# Mutating a minibinder against a Myxococcota tRNA-binding domain-containing protein

The target was a tRNA-binding domain-containing protein from Myxococcota.

Target sequence: MPFDDFARLDLRIGVVASAERVKKKDRLLDLRVDTGDGAPRRIISGIAASYAPEELVGKRVVVLCNLPPRDFGKGLVSEGMLLTAEVDGRVRTITVEDAAPGTPVL

Starting binder sequence: MSVVERILAFAETGFYLELAARILPLLRRQNGDLTPEDAARAIAMTFYVNYGDEDEEEELRAFMDSPEFREMLRRLEEYVRRQQQ

Computed backbone of the complex, before any changes:
């Protein structure tokens, strides 16, 4: 295994700055996530069945930052991948307490 | 491209194994004693919530019982084992 490939994943702690429902896409939330590198990243994720937007503001989440952006159409472009797991049949964000935005997950 | 196709494409990169190995400790802190299979399932669910449509859920669940997923998992188990040497 090349060590350099391992070190190239850009996996970070983010803090959710805002969350909104996406019009006409009931499953999607439109998040702005502070990943410590300037303006928050826009993250579009299908977690609306598991979370109200208000629950997410201020939450620490884990974001994979170095994948190509995802375009959901109509200008909905996601700039990272929000990490989740299914726990007891429910989708849950993977989270870390008390870490600063931008903290690398090594 | 379907969400399962996206997962399989990602699994062919060097990033799948590394991502799964990095998140397994976080999952264990959050949810108890979990296995490499739990990390692989979390990656599949992550792709579903970030890239999938609602009507792909049944296909995702079938994929996680498929030979293709078992091969993804076998590769991860070997990778994790080798890192512990």
């Amino acid at each position: 295994m090349p060590f350099d490939d391992f070190a190239r994943l850009d996996l970070r702690i983010g803090v959710v700055a805002s969350a909104e429902r996406v019009k006409k896409k009931d499953r999607l939330l439109d998040l702005r996530v502070d990943t410590g590198d300037g303006a928050p990243r826009r993250i579009i994720s299908g977690i609306a069945a598991s979370y109200a937007p208000e629950e997410l503001v201020g939450k620490r989440v884990v974001v994979l930052c170095n994948l190509p952006p995802r375009d959901f159409g109509k200008g909905l472009v996601s700039e990272g991948m929000l990490l989740t797991a299914e726990v007891d049949g429910r989708v849950r964000t993977i989270t870390v307490e008390d870490a600063a935005p931008g903290t690398p997950v090594l | 491209m379907s969400v399962v196709e996206r997962i399989l494409a990602f699994a062919e990169t060097g990033f799948y194994l590394e991502l799964a190995a990095r998140i397994l400790p976080l999952l264990r802190r959050q949810n108890g004693d979990l296995t490499p299979e739990d990390a692989a399932r979390a990656i599949a669910m992550t792709f579903y919530v970030n890239y999938g449509d609602e009507d792909e859920e049944e296909e995702l669940r079938a994929f996680m019982d498929s030979p293709e997923f078992r091969e993804m998992l076998r590769r991860l188990e070997e990778y994790v084992r080798r890192q512990q040497q």

All structures and outcomes described here were computed rather than measured, with each design judged at its predicted binding interface.

## Trial 1

Mutating V to Y at position 49, in the binder's third helix, was predicted to impair binding. The valine had rested against target G46, I47, T84 and V91, with a backbone hydrogen bond to G46. Tyrosine preserved most of this but lost T84, and binder M45 came away from target V91. The large ring probably fitted poorly in a space suited to a compact side chain. The starting design remained the running best.

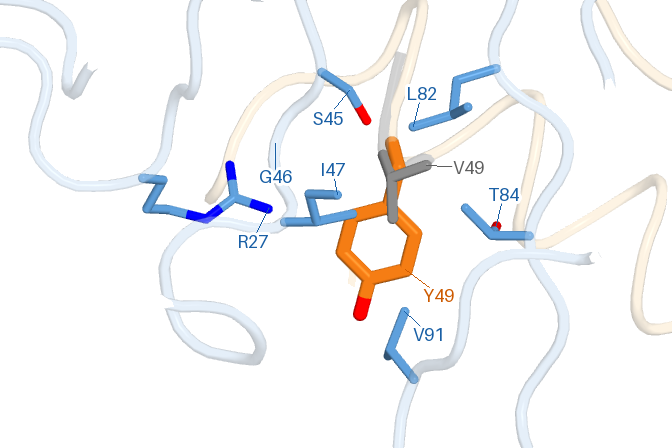
V to Y at position 49 near target G46, I47, T84 and V91, with the old side chain in gray, the new one in orange and target residues in blue. Throughout, dashed lines are the polar contacts of just the one model drawn; the description keeps to bonds found in a majority of the models.

## Trial 2

With A to L at position 42, also in helix 3, the modelled interaction got much weaker. Alanine had touched only target A85, whereas leucine also reached T84 and I94. Meanwhile the binder's second helix lost its hold in several places: L26 left target I94, Q30 lost its hydrogen bond to the T93 backbone, and N31 left V87. The extra bulk seems to have wedged that helix away, and the mutation was dropped.

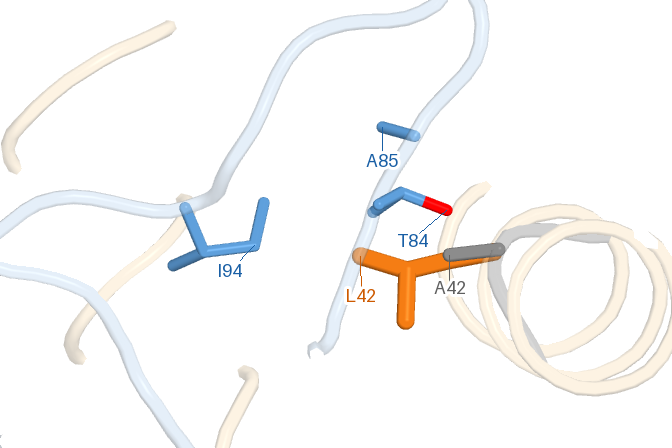
A to L at position 42, shown with target T84, A85 and I94.

## Trial 3

E to K at position 54, in the loop after helix 3, made no appreciable difference in silico. Both side chains lay against target R27. Reversing a charge beside an arginine might seem costly, but the glutamate had formed no salt bridge there, which may explain the tolerance. The running best kept E54.

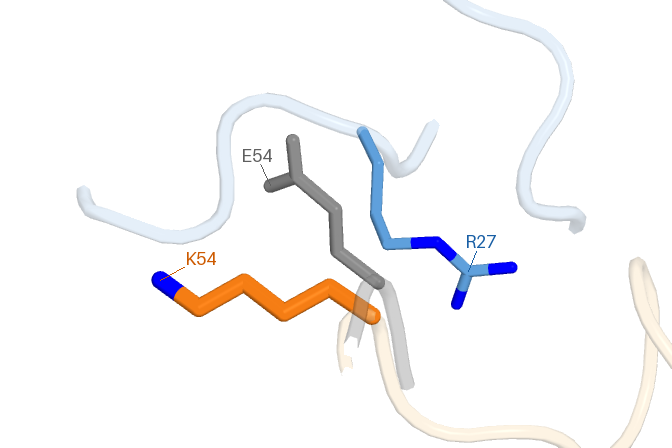
E to K at position 54, beside target R27.

## Trial 4

Two mutations, F to E at position 15 in helix 2 and T to A at position 46 in helix 3, together left predicted binding about the same. Glutamate still touched target L9, as phenylalanine had. Alanine stayed against target M81 and L83 but gave up the threonine's hydrogen bonds to T84. Nearby, binder N50 gained contact with target L82, and binder Y51 with L67 and the P68 backbone. These gains may have offset the loss, though the two mutations could not be assessed separately. Neither was kept.

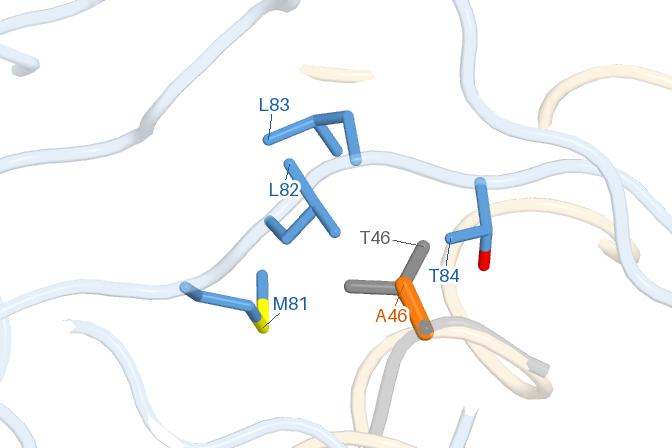
T to A at position 46, with target M81, L82, L83 and T84.

## Trial 5

The combination of N to M at position 31 and D to E at position 53 outperformed the running best in silico. In helix 2, asparagine had touched target V87, and the longer, nonpolar methionine covered A85 as well. In the loop after helix 3, aspartate had only grazed target R27, while glutamate, longer by a methylene, formed a salt bridge with target R70. Either change could plausibly have helped, and both were carried forward in the new running best.

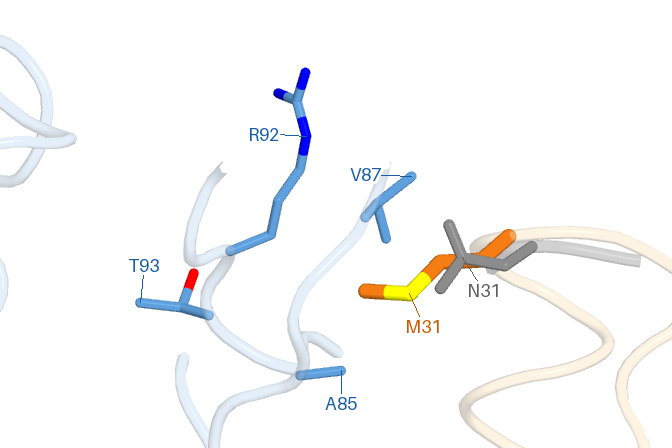
N to M at position 31, among target A85, V87, R92 and T93.

## Trial 6

The modelled interaction got weaker with Q to T at position 30. From helix 2, glutamine had hydrogen-bonded to the target backbone at T93 and T95. Threonine still touched T95 but made neither bond, presumably because it was too short. Added nonpolar contacts from binder L26 and M31 did not make up the difference, so Q30 stayed.

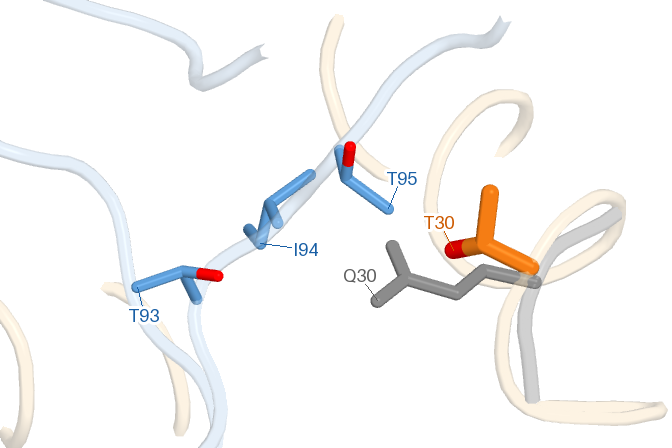
Q to T at position 30, alongside target T93, I94 and T95.

## Trial 7

L to F at position 27, in helix 2, was predicted to impair binding severely. Leucine had sat against target I94, and phenylalanine touched both I94 and A85. Further along the helix, binder R22 gained a hydrogen bond to the target L9 backbone but lost contact with L106. These modest shifts did not explain so large a penalty, although a rigid ring may have crowded the area around A85. The leucine was retained.

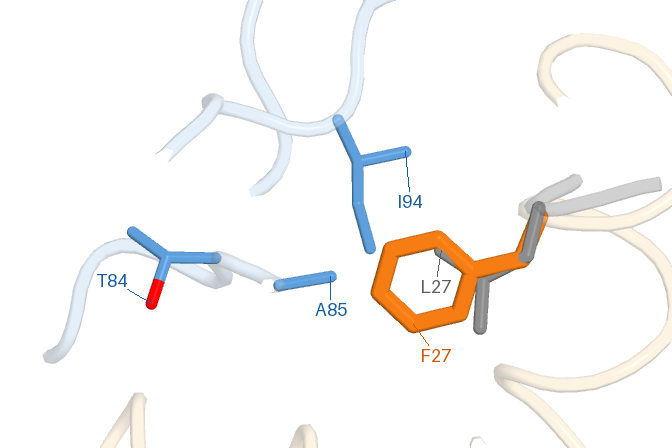
L to F at position 27, with target T84, A85 and I94.

## Trial 8

A design pairing F to V at position 47 with V to Y at position 49 underperformed the running best in silico. Phenylalanine had lain against target M81, which the smaller valine scarcely reached. Tyrosine behaved as in trial 1, losing target T84 while binder M45 lost V91. New contacts elsewhere, including a salt bridge from binder E57 to target R27, did not rescue the pair. Since Y49 had been unfavorable alone, the valine's share was unclear. Both mutations were discarded.

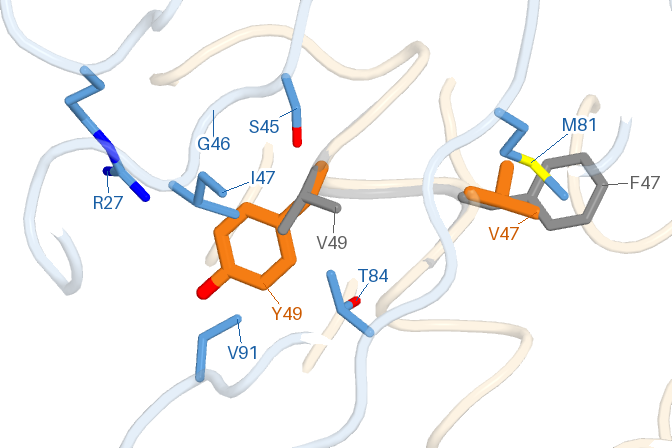
F to V at position 47 and V to Y at position 49, with target G46, I47, M81, T84 and V91.

## Trial 9

Predicted binding was essentially unchanged by N to T at position 50, in helix 3. Asparagine had touched target M81 and hydrogen-bonded to the L82 backbone. Threonine kept M81 and lost that bond, but its own backbone bonded to target R70. Binder R6 also moved away from the like charge of R70. The exchanges apparently balanced, and N50 remained.

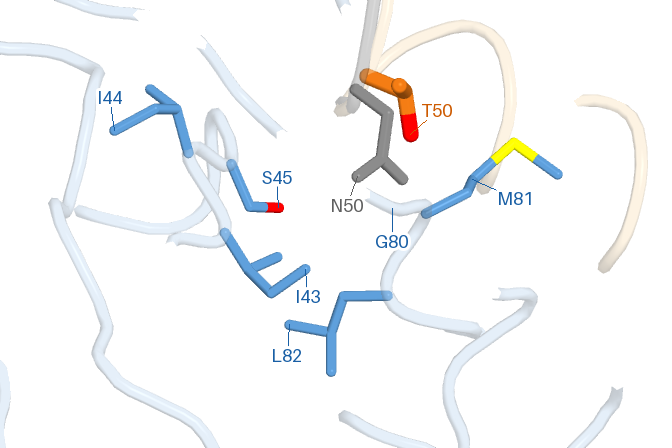
N to T at position 50, near target S45, G80, M81 and L82.

## Trial 10

Introducing M to D at position 31 together with G to D at position 52 made the modelled interaction weaker. Methionine had covered target A85 and V87, whereas aspartate, short and charged, hardly met V87. In the loop, the glycine backbone had hydrogen-bonded to target R27, and aspartate lost that bond without forming a salt bridge. Binder E54 also left R27, and binder R22 lost its bond to the target V105 backbone. Either site could have been responsible, and neither mutation was adopted.

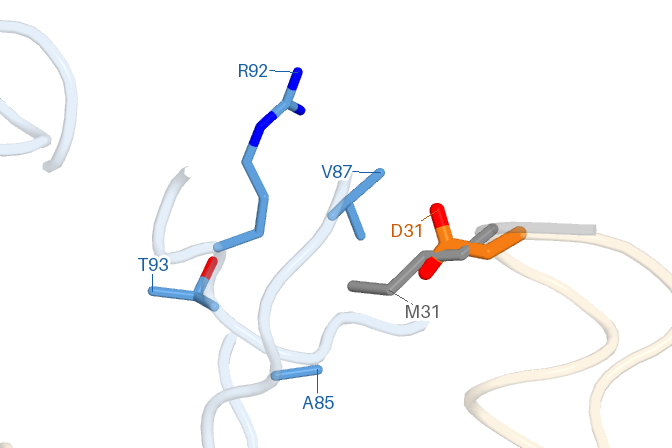
M to D at position 31, facing target A85, V87, R92 and T93.

## Trial 11

L to S at position 26, combined with Y to R at position 51, underperformed the running best by a wide margin in silico. In helix 2, leucine had contacted target I94 and V96, a hydrophobic patch that serine only brushed. In helix 3, tyrosine had lain against target R70 and M81, with a backbone hydrogen bond to R70. Arginine lost all of this and put a positive charge near target R27. Both changes looked chemically unfavorable, but their costs could not be separated. The running best stood.

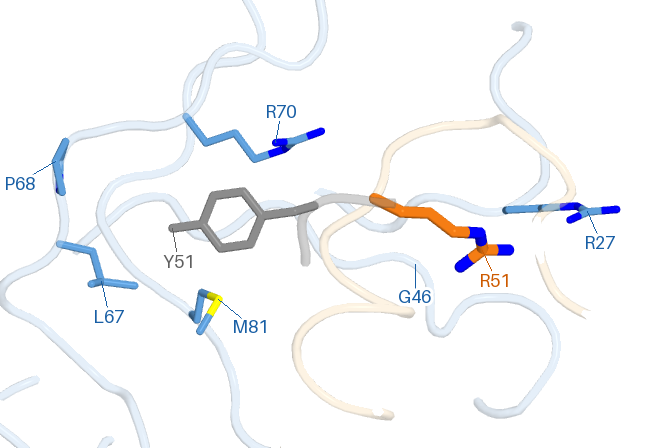
Y to R at position 51, with target R27, L67, P68, R70 and M81.

## Trial 12

F to L at position 47 was predicted to impair binding. Leucine still touched target M81, although binder V49 lost target I47 and binder F15 lost target R8. Aromatic rings often pair well with methionine, so an aliphatic replacement may have made a poorer contact with the same partner. F47 was kept.

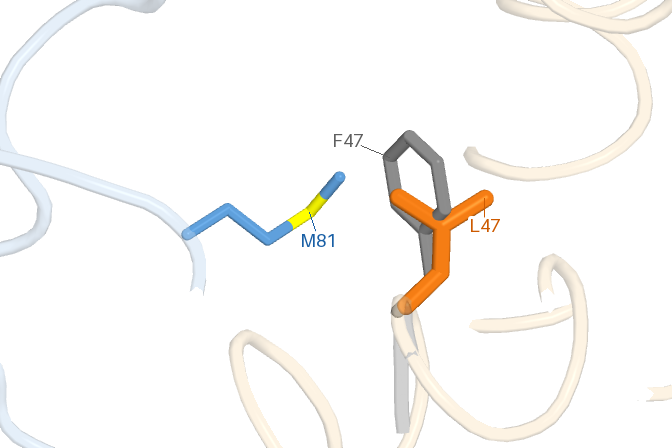
F to L at position 47, next to target M81.

## Trial 13

Shortening the side chain with V to A at position 49 gave a weaker modelled interaction. The backbone hydrogen bond to target G46 survived, but the packing against G46, I47, T84 and V91 disappeared. As with tyrosine, binder M45 also lost target V91. With both larger and smaller residues faring worse, valine appeared well matched to this space, and it stayed.

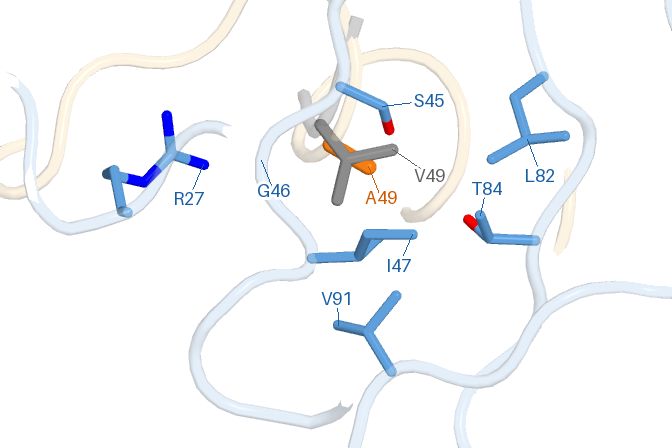
V to A at position 49, surrounded by target G46, I47, T84 and V91.

## Trial 14

L to Y at position 27 and E to S at position 54 jointly underperformed the running best in silico. Tyrosine kept the leucine's contact with target I94, added T84 and A85, and hydrogen-bonded to the T84 backbone. Serine touched target R27, as glutamate had. However, binder V49 lost target I47 and T84. Given trials 3 and 7, the ring at position 27 was the likelier cause, though it was not isolated here. Neither mutation went forward.

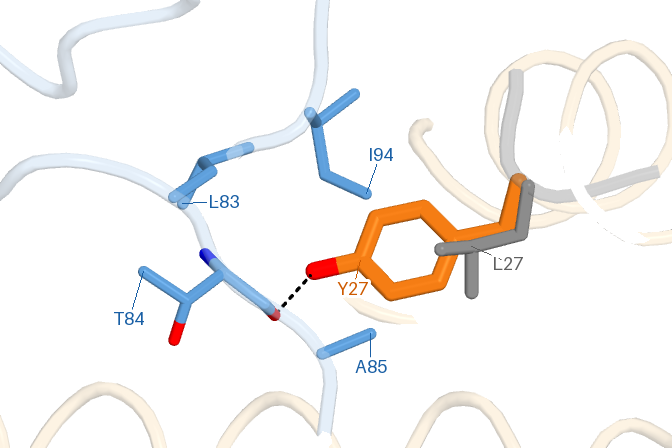
L to Y at position 27, with target L83, T84, A85 and I94.

## Trial 15

The modelled interaction weakened with F to I at position 47. Isoleucine maintained contact with target M81, and binder R22 gained a hydrogen bond to the target L9 backbone, so the contacts alone did not account for the result. It did agree with the leucine and valine variants, suggesting that the size or flat face of the ring mattered. The running best retained F47.

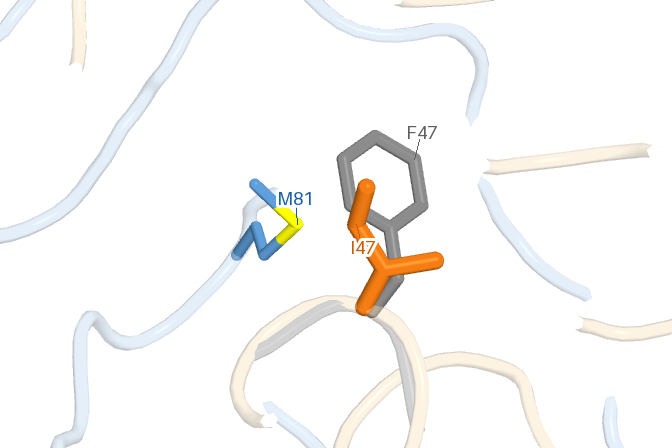
F to I at position 47, beside target M81.

## Trial 16

T to S at position 46 was predicted to improve binding. Serine preserved the threonine's contacts with target M81 and L83, along with its hydrogen bonds to the backbone and side chain of T84. Binder V49 lost T84, but in helix 2, F15 gained target F6, R22 gained V105 and I23 gained L83. Removing a methyl group may have let the binder settle more closely. Alanine, tried only alongside another mutation, had removed the hydroxyl too and brought no net gain. S46 joined the running best.

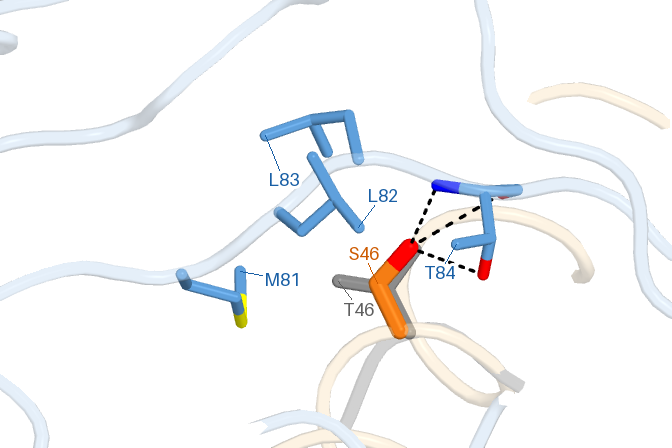
T to S at position 46, with target M81, L82, L83 and T84.

## Trial 17

I to L at position 23, in helix 2, performed on a par with the running best in silico. Both isomers contacted target L83 and I94, suggesting that this hydrophobic site accepted either branching pattern. A few peripheral contacts, including that of binder L19 with target L9, were lost at no evident cost. I23 was left in place.

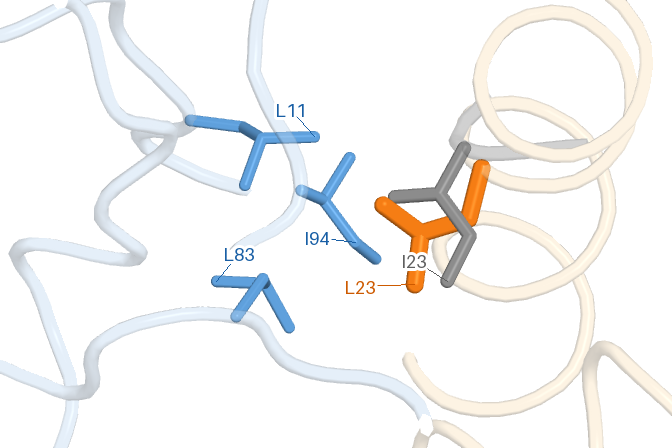
I to L at position 23, near target L11, L83 and I94.

## Trial 18

The modelled interaction held steady with Y to F at position 51. Phenylalanine kept the contacts with target L67, R70 and M81 and the backbone hydrogen bond to R70, while losing the tyrosine's bond to the P68 backbone. The ring therefore seemed to matter more than its hydroxyl. The running best kept Y51.

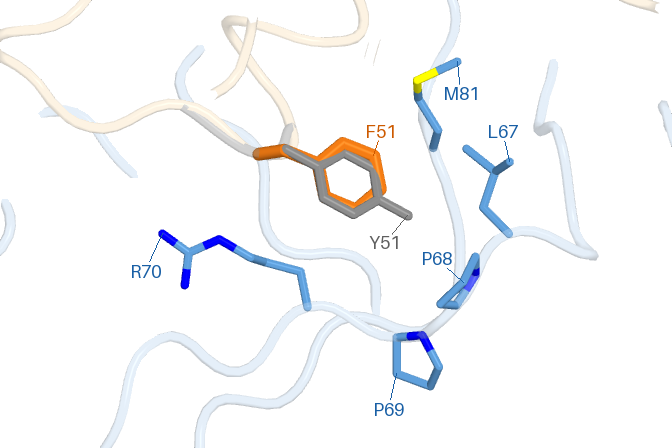
Y to F at position 51, among target L67, P68, R70 and M81.

## Trial 19

L to Y at position 17, in helix 2, outperformed the running best in silico. Neither residue made a persistent contact with the target. Elsewhere there were only losses, between binder R22 and target V105, Q30 and T95, and M45 and E86, so the contacts did not explain the gain. An indirect effect on the binder's own fold was possible. The mutation was kept.

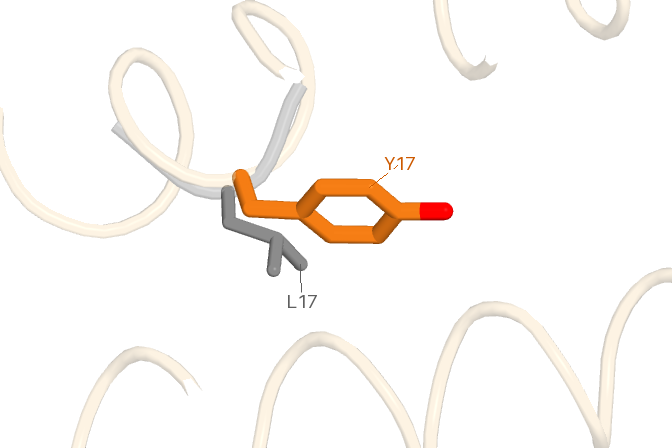
L to Y at position 17, with no target residue close enough to be drawn.

## The best design and what the target wants

The best design overall came from trial 19. It carried L to Y at position 17, N to M at position 31, T to S at position 46 and D to E at position 53. It far outperformed the starting design in silico, and its interface was predicted with confidence.

Final binder sequence: MSVVERILAFAETGFYYELAARILPLLRRQMGDLTPEDAARAIAMSFYVNYGEEDEEEELRAFMDSPEFREMLRRLEEYVRRQQQ

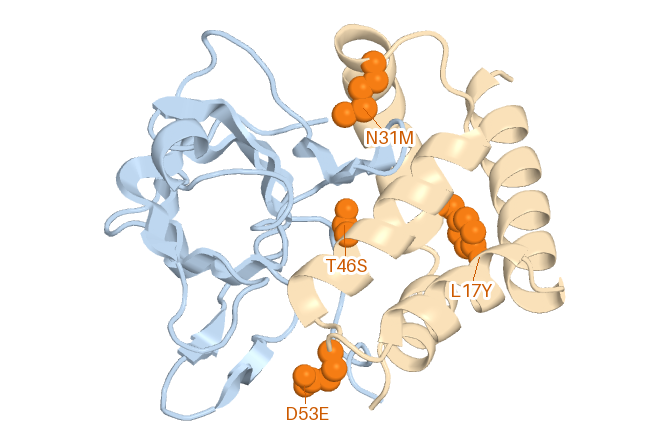
The final complex, with the target in pale blue, the binder in pale orange and the side chains that differ from the start as orange spheres.

The predictions favored a largely hydrophobic interface carried by binder helices 2 and 3, supported by untested helix 1 contacts around target F3. On helix 2, they favored aliphatic side chains at positions 23, 26 and 27 against target I94, and a glutamine at 30 long enough to reach the backbone of target T93 and T95. Binder L19 and R22, never varied, covered target L9 and L11.

On helix 3, the preferred residues were a small alanine at 42 against target A85, serine at 46 bonding to T84, phenylalanine at 47 against M81, valine at 49 against G46, I47 and V91, and an aromatic ring at 51 against L67, R70 and M81. Methionine at 31, over target A85 and V87, and glutamate at 53, bridging to target R70, were favored as a pair. Tyrosine at 17 was favored for reasons that remained unclear, while positions 50 and 54 tolerated the substitutions tried.

The predictions argued against added bulk at binder positions 27, 42 and 49, shorter side chains at 30 and 49, and loss of the ring at 47. Less certainly, since they were tested only in pairs, they disfavored polar residues at 26 and 31, arginine at 51 and aspartate at 52. Around target A85, larger side chains at 27 and 42 touched more of the target yet weakened predicted binding, so a close fit appeared to count for more than extra contact.